# Mutations in an antibody Fv designed against FliW

The target is the flagellar assembly factor FliW from Brevibacillus.

Target sequence: MTEPVDRLKPLKVFFEEGLPGFHEYHFFQLQQPEPGSPYFVLTSLDNPSIELGAIDPFHFFPSYEFTLSEYDKDRMRIGEESSIIIVNIVTLHPDGLVTVNLKAPVVINLENRMAKQIILNEEKYPIRQPLFTVQSKVAQE

Starting Fv, with heavy (HC) and light (LC) chains each numbered sequentially: VH: QVQLVQSGAEMKKPGASVKVSCKASGYTSTNLVIHWVRQAPGQGLEWMGWINVNRGRTNYAQKFQDWVTMTRDTSINTAYMELRLRSDDTAVYYCARLEDDGGIIRVPDWGQGTLVTVSS VL: DIQMTQSPSFLSASVGDRVTITCRASQGILTFLAWYQQKPGKAPKLLIYAADKLHRGVPSRFGGSGSGTEFTLTISSLQPEDFATYYCQQLAGGRATFGPGTKVEIK

In silico complex, binder last:
């Protein structure tokens, strides 16, 4: 058996209140297109044409931090020993720029598969943090 | 005032390991992220990776993926870098603290450096 | 990892000269670029971050510009204390790479 830390099997997650902007969609499948990569895709099981790119924020922004409220911890049954995943949704813009929403992490409790997008009150994290451009490597100078 | 104080110089033989410490004080952020950077005599700077001291999360440069290990002790705000040494690993090893202001990243605070000498 | 180059490798100039050092990335890094000054036996000192932002306490004769793959450090009027080696560093993708350095000597 290989070490499982480098690969997340596709998992079904439940957003009790839906995602902001997609509040009617409650069931998503989270998966890594490449094993061990910091890139993820959330695909709606309610409407499979809805796919959202996401990233591991701690890989790209090692100082990234936030506090879950006691209310959110209680609703999601998150305790000291809970296994959780954090991903942040990315947006591809027409000019090829990819941005990540650092203001709104998605929190997933791996034990019960409950998920919620948390809107942070802190003013330091932007909604459209530049991440990279989607450019072929043959286009570089 | 931010200070990064590193452990003292080491003399080692090839095949031994070295563990360099970096203790941080005077910073105001709640997370402490430490980069490790080395510089062989007469050579340029070489990034080895970083560790988040609070979370234990690491990211290693591809070159060092197989032989560096970064650890920490959160109770004393200290990062460690451990390397299995080869004869060409003589260098000054620096730690440096990352600052992140809403996605604007800089590495302003540096330790004094630790000379690790590898001789047979 | 992203590769970085610098030019020139070595530069000799007179006090008062305008000095320009160029750094190139193997792929686009937006503005995730820093410049450092290092003197012999000392740790690097941050000069510029985010391509063009002057770090606190750094003299205003230092300036940075660029985005994407090409970046420039300029010293508008070289001073005797500017004898040092200068490094660029990319910080994109949660990783880092230093350029090979540019040694500046006062003529």
């Amino acid at each position: 058996m290989t070490e499982p830390v480098d690969r997340l099997k596709p998992l079904k997650v439940f957003f009790e209140e839906g995602l902001p902007g997609f509040h009617e969609y409650h069931f998503f499948q989270l998966q890594q297109p490449e094993p061990g990569s910091p890139y993820f895709v959330l695909t709606s099981l309610d409407n499979p044409s809805i796919e959202l790119g996401a990233i591991d924020p701690f890989h790209f922004f090692p100082s990234y931090e936030f506090t879950l409220s006691e209310y959110d911890k209680d609703r999601m049954r998150i305790g000291e020993e809970s296994s959780i995943i954090i991903v942040n949704i990315v947006t591809l813009h027409p000019d090829g720029l990819v941005t990540v929403n650092l203001k709104a992490p998605v929190v997933i409790n791996l034990e019960n598969r409950m998920a919620k997008q948390i809107i942070l009150n802190e003013e330091k994290y932007p909604i459209r943090q530049p991440l990279f451009t989607v450019q072929s490597k043959v286009a570089q100078e | 005032q931010v200070q990064l104080v590193q452990s003292g110089a080491e003399m080692k033989k090839p095949g031994a390991s070295v563990k360099v410490s970096c203790k941080a004080s005077g910073y105001t952020s709640t997370n402490l992220v430490i980069h490790w950077v080395r510089q062989a005599p007469g050579q340029g700077l070489e990034w080895m990776g970083w560790i988040n001291v609070n979370r234990g999360r690491t990211n290693y440069a591809q070159k060092f993926q197989d032989w560096v290990t970064m650890t920490r002790d959160t109770s004393i705000n200290t990062a460690y870098m451990e390397l299995r040494l080869r004869s060409d690993d003589t260098a000054v090893y620096y730690c440096a603290r990352l600052e992140d202001d809403g996605g604007i990243i800089r590495v302003p605070d540096w330790g004094q450096g630790t000379l690790v000498t590898v001789s047979s | 990892d992203i590769q970085m180059t610098q030019s020139p490798s070595f530069l000799s100039a007179s006090v008062g000269d305008r000095v320009t050092i160029t750094c190139r990335a193997s792929q686009g890094i937006l503005t995730f670029l820093a410049w450092y000054q290092q003197k012999p036996g000392k740790a690097p000192k941050l000069l510029i971050y985010a391509a063009d932002k002057l770090h606190r306490g750094v003299p205003s004769r230092f300036g940075g510009s660029g985005s994407g793959t090409e970046f420039t450090l300029t010293i508008s009027s070289l001073q005797p204390e500017d004898f040092a080696t200068y490094y660029c560093q990319q910080l994109a993708g949660g990783r880092a790479t230093f350029g090979p350095g540019t040694k500046v000597e006062i003529k």

All structures and effects described here are computed, and none has been measured in the laboratory.

## LC G93L

LC G93, in CDR-L3, only grazes target H59 and F60. With leucine here, predicted affinity increases, and the variant becomes the current lead. L93 rests against target F60 and F132, probably burying aromatic surface that glycine leaves uncovered. HC N31 also gains a hydrogen bond to the backbone of target S63.

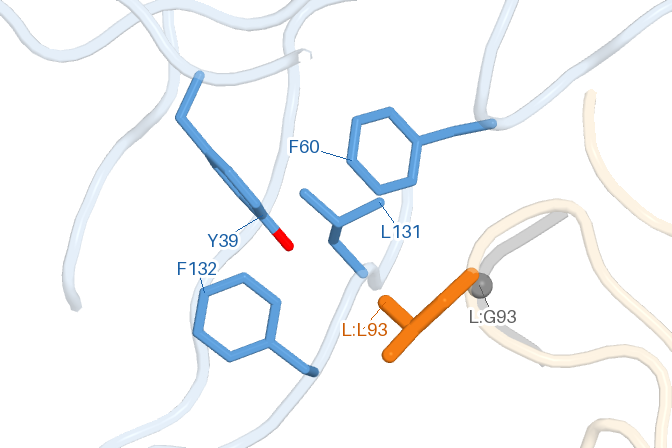
LC G93L near target Y39, F60, L131 and F132, with the old side chain gray, the new one orange and target residues blue. Here and below, any dashes link polar atoms that lie close in one sampled model; a bond that most other predictions lack is treated as absent in the text.

## LC A92S

The neighboring LC A92 has no steady contact with FliW. Serine ranks about the same and is not kept. It finds no target partner either, which likely explains the indifference.

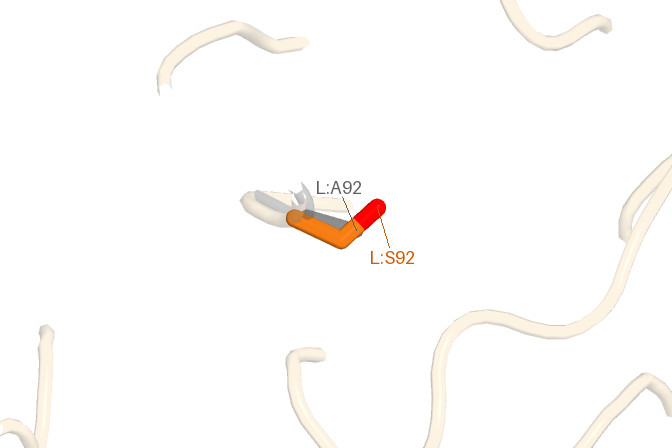
LC A92S, with no target residue close enough to draw.

## HC D100V

HC D100, in CDR-H3, hydrogen-bonds to target S63. Valine is strongly disfavored by the calculation, and the complex can no longer be modelled with confidence. Valine cannot accept that bond, and its branching may also disturb the loop.

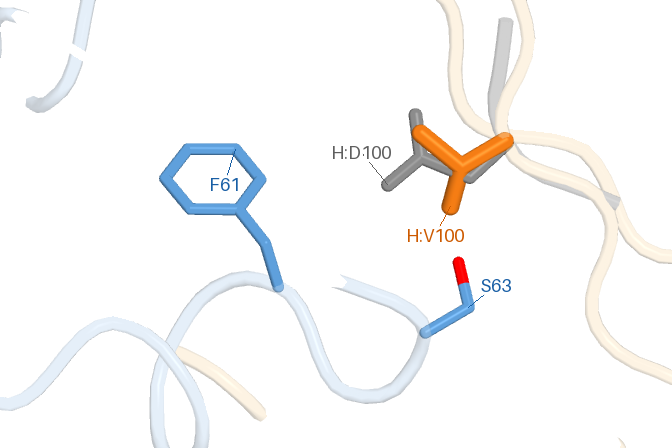
HC D100V, laid onto the earlier design's pose, beside target F61 and S63.

## HC N31Y + LC G94R

HC N31, in CDR-H1, lies against target S63 and hydrogen-bonds to its backbone and to E65. LC G94, in CDR-L3, brushes target H59 and F60. The double mutant ranks far lower and yields no reliable binding mode. Lost polar bonds or crowding by the larger side chains could be responsible, but this step cannot separate the mutations.

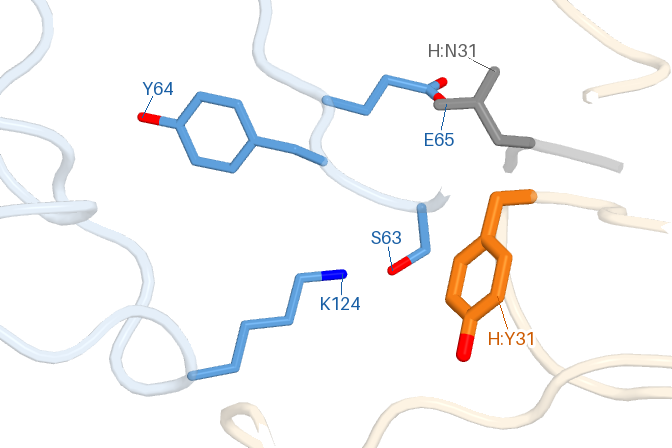
HC N31Y with target S63, Y64, E65 and K124.

## LC L30D

LC L30, in CDR-L1, nestles among target L97, P130, L131 and F132. Predicted affinity decreases sharply with aspartate. D30 retains only P130, and HC N31 loses its bond to the target S63 backbone. A short, charged side chain is probably a poor match for this hydrophobic patch.

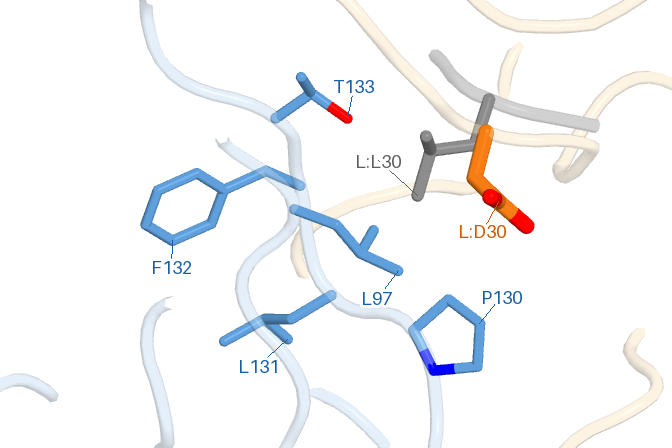
LC L30D with target L97, P130, L131, F132 and T133.

## HC T30R + HC W50M

HC T30, in CDR-H1, hydrogen-bonds to target E65, while HC W50, in CDR-H2, sits against target P62. The pair comes out far behind in the prediction. R30 touches E65 without forming a hydrogen bond or salt bridge, M50 still meets P62, and HC D100 gains nonpolar contact with target S63. Losing the threonine bond, the broad ring against proline, or both may account for the drop.

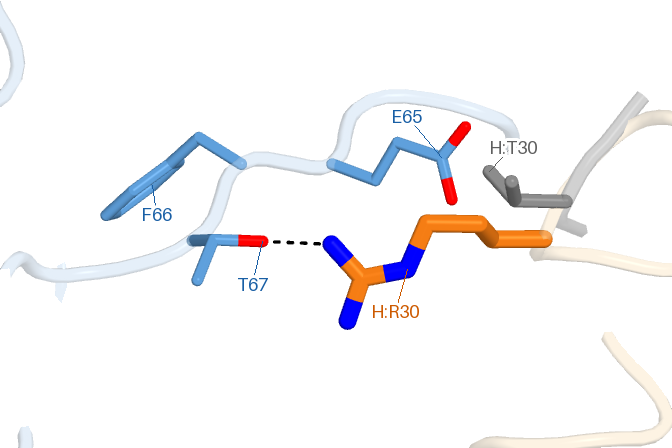
HC T30R with target E65, F66 and T67.

## HC D101Q

HC D101, in CDR-H3, makes only marginal contact with target K124. Glutamine underperforms in silico by a wide margin. Q101 has no steady target partner, but so small a contact change does not explain the result. The negative charge may attract the lysine from a distance or support the loop's shape.

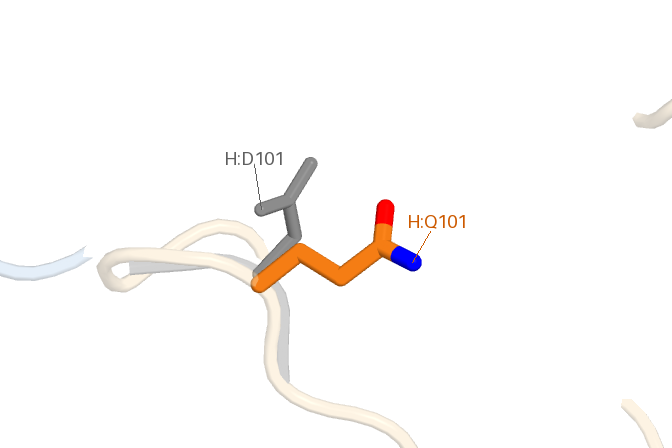
HC D101Q, with no target residue near enough to show.

## LC G94S

LC G94, lightly touching target H59 and F60, now changes alone. The variant ranks far lower, and its placement on FliW is uncertain. Both serine and the earlier arginine accompany large drops, suggesting that this position lacks room for a side chain or needs glycine's backbone flexibility. The effect of HC N31Y itself remains unknown.

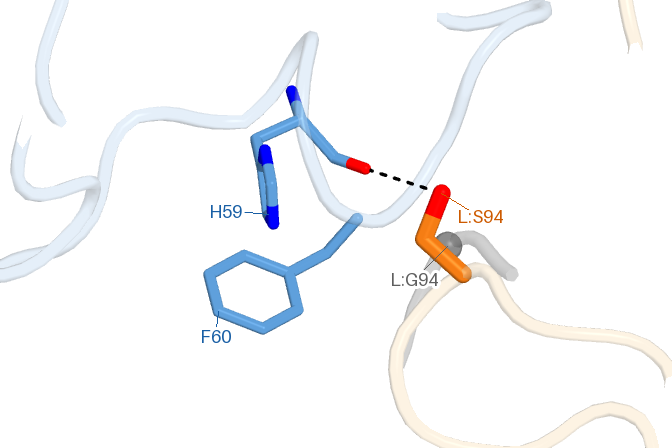
LC G94S beside target H59 and F60.

## LC F32Y

LC F32, in CDR-L1, skims target Q129, P130 and L131. Tyrosine is favored by the calculation and joins LC L93 in the current lead. Y32 hydrogen-bonds to target Q129 and the P130 backbone. The added hydroxyl apparently reaches polar partners while the ring preserves the original shape.

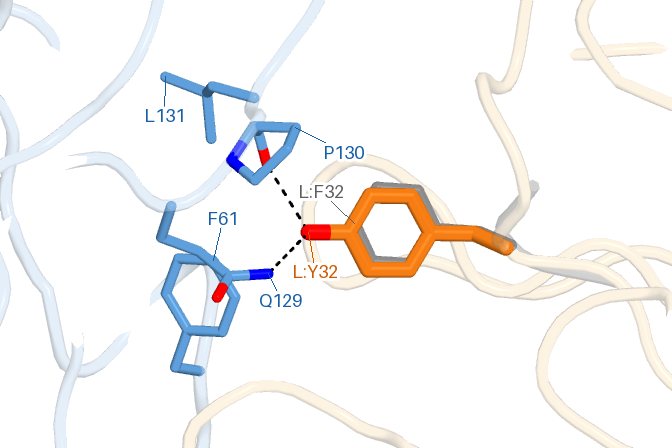
LC F32Y with target F61, Q129, P130 and L131.

## LC L30I

LC L30 covers the patch formed by target L97, P130, L131 and F132. Isoleucine leaves predicted affinity essentially unchanged, so leucine stays. I30 holds the patch except for L97. Elsewhere, HC L98 gains contact with target P62, and HC I105 loses target F61. Set against the aspartate result, this suggests that hydrophobicity matters more here than exact shape.

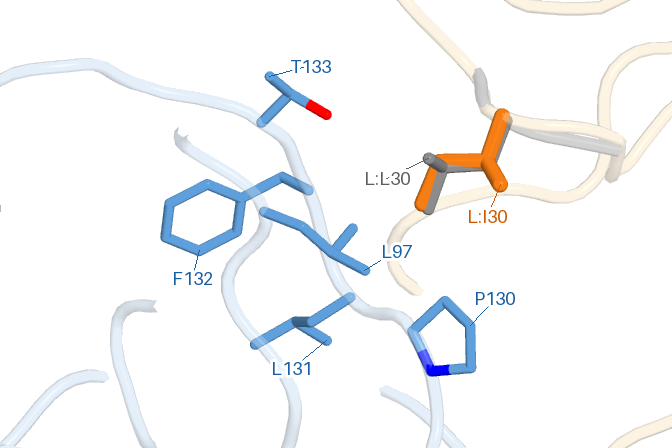
LC L30I with target L97, P130, L131, F132 and T133.

## HC R57N + HC L98N

HC R57, in CDR-H2, forms a salt bridge with target D56, and HC L98, in CDR-H3, barely reaches target S63. Together the mutations outperform the current lead in silico, and both are carried forward.

N57 gives up the salt bridge and only brushes target F58, while N98 hydrogen-bonds to target S63. HC N31 gains bonds to the target Y64 backbone and, through its own backbone, to E65. HC D100 settles against S63. Meanwhile, HC R55 loses a bond to the Y64 backbone, and LC L30 loses target L97. A better polar fit along target S63 to E65 may outweigh these losses, although neither mutation can be credited alone.

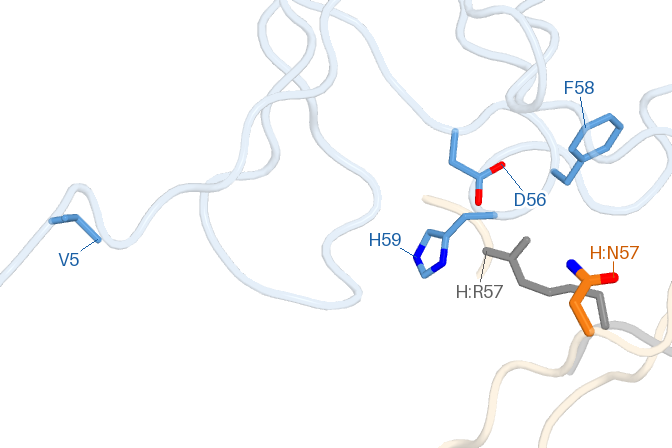
HC R57N with target V5, D56, F58 and H59.

## HC N57R + LC L93E

HC N57 lightly touches target F58, and LC L93 lies against target F60, L131 and F132. This combination comes out behind in the prediction and is dropped. R57 restores the salt bridge to target D56. E93 keeps F60, forms a salt bridge with target K137 and hydrogen-bonds to H59 through its backbone, but loses L131 and F132. The charge pairs may not repay the lost hydrophobic contact, though the individual effects are unresolved.

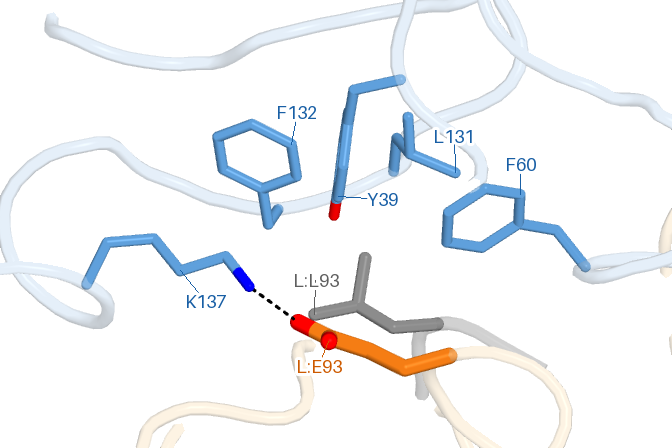
LC L93E with target Y39, F60, L131, F132 and K137.

## LC G28S

LC G28, in CDR-L1, makes no lasting contact with FliW. The calculation shows no clear preference for serine, and glycine remains. S28 just reaches target T133, while LC L30 trades target F132 for L97. The position seems too peripheral to matter much.

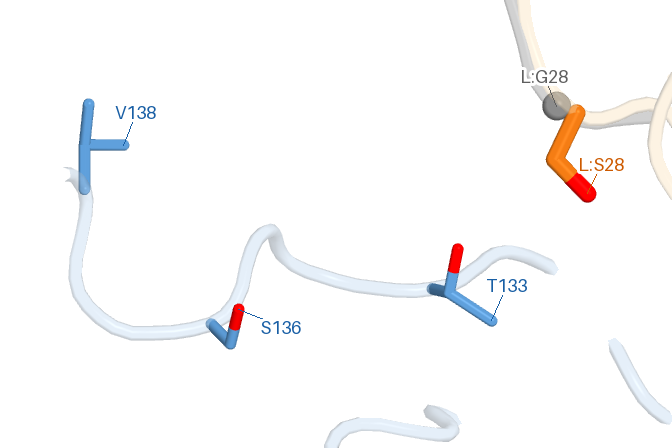
LC G28S near target T133, S136 and V138.

## LC Q27N + LC G28E

Neither LC Q27 nor LC G28 steadily engages the target. The double mutant ranks level with the current lead and is not adopted. N27 remains unpaired and E28 grazes target T133, again consistent with a tolerant edge. LC L30 regains target L97, while HC N31 loses its bond to the target Y64 backbone.

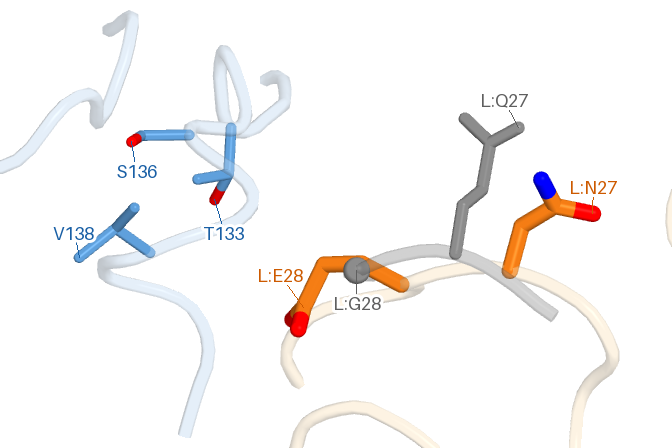
LC Q27N + LC G28E near target T133, S136 and V138.

## Final design

The best design carries LC G93L + LC F32Y + HC R57N + HC L98N. It ranks far higher than the starting Fv, and its interface is predicted with confidence.

Final sequence: VH: QVQLVQSGAEMKKPGASVKVSCKASGYTSTNLVIHWVRQAPGQGLEWMGWINVNRGNTNYAQKFQDWVTMTRDTSINTAYMELRLRSDDTAVYYCARNEDDGGIIRVPDWGQGTLVTVSS VL: DIQMTQSPSFLSASVGDRVTITCRASQGILTYLAWYQQKPGKAPKLLIYAADKLHRGVPSRFGGSGSGTEFTLTISSLQPEDFATYYCQQLALGRATFGPGTKVEIK

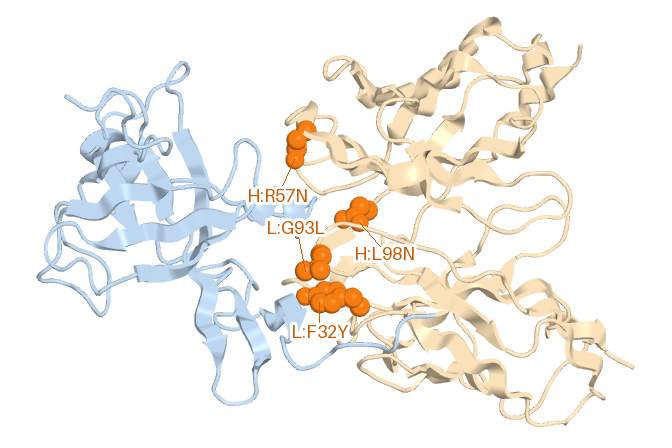
The final complex, with FliW pale blue, the Fv pale orange and side chains that differ from the start as orange spheres.

## What the predictions favor against FliW

On the light chain, the predictions favor aliphatic side chains against the target's nonpolar surface: leucine or isoleucine at LC 30 for P130, L131 and F132, and leucine at LC 93 for F60, L131 and F132. Tyrosine suits LC 32, meeting target F61 while hydrogen-bonding to Q129 and the P130 backbone. LC 94 is best left as glycine, whose backbone bonds to that of target F60 in the final model.

On the heavy chain, compact polar residues line the target loop: T30 at E65, N31 at Y64 and E65, N52 at the P62 backbone, and N98 and D100 at S63. HC V33 and W50 cover target P62, HC I105 meets F61, and HC R55 meets F58.

The predictions argue against replacing HC D100 or D101 with the neutral residues tried, placing acid at LC 30, or exchanging hydrophobic contact for salt bridges. The tested changes at LC 27, 28 and 92 make little difference.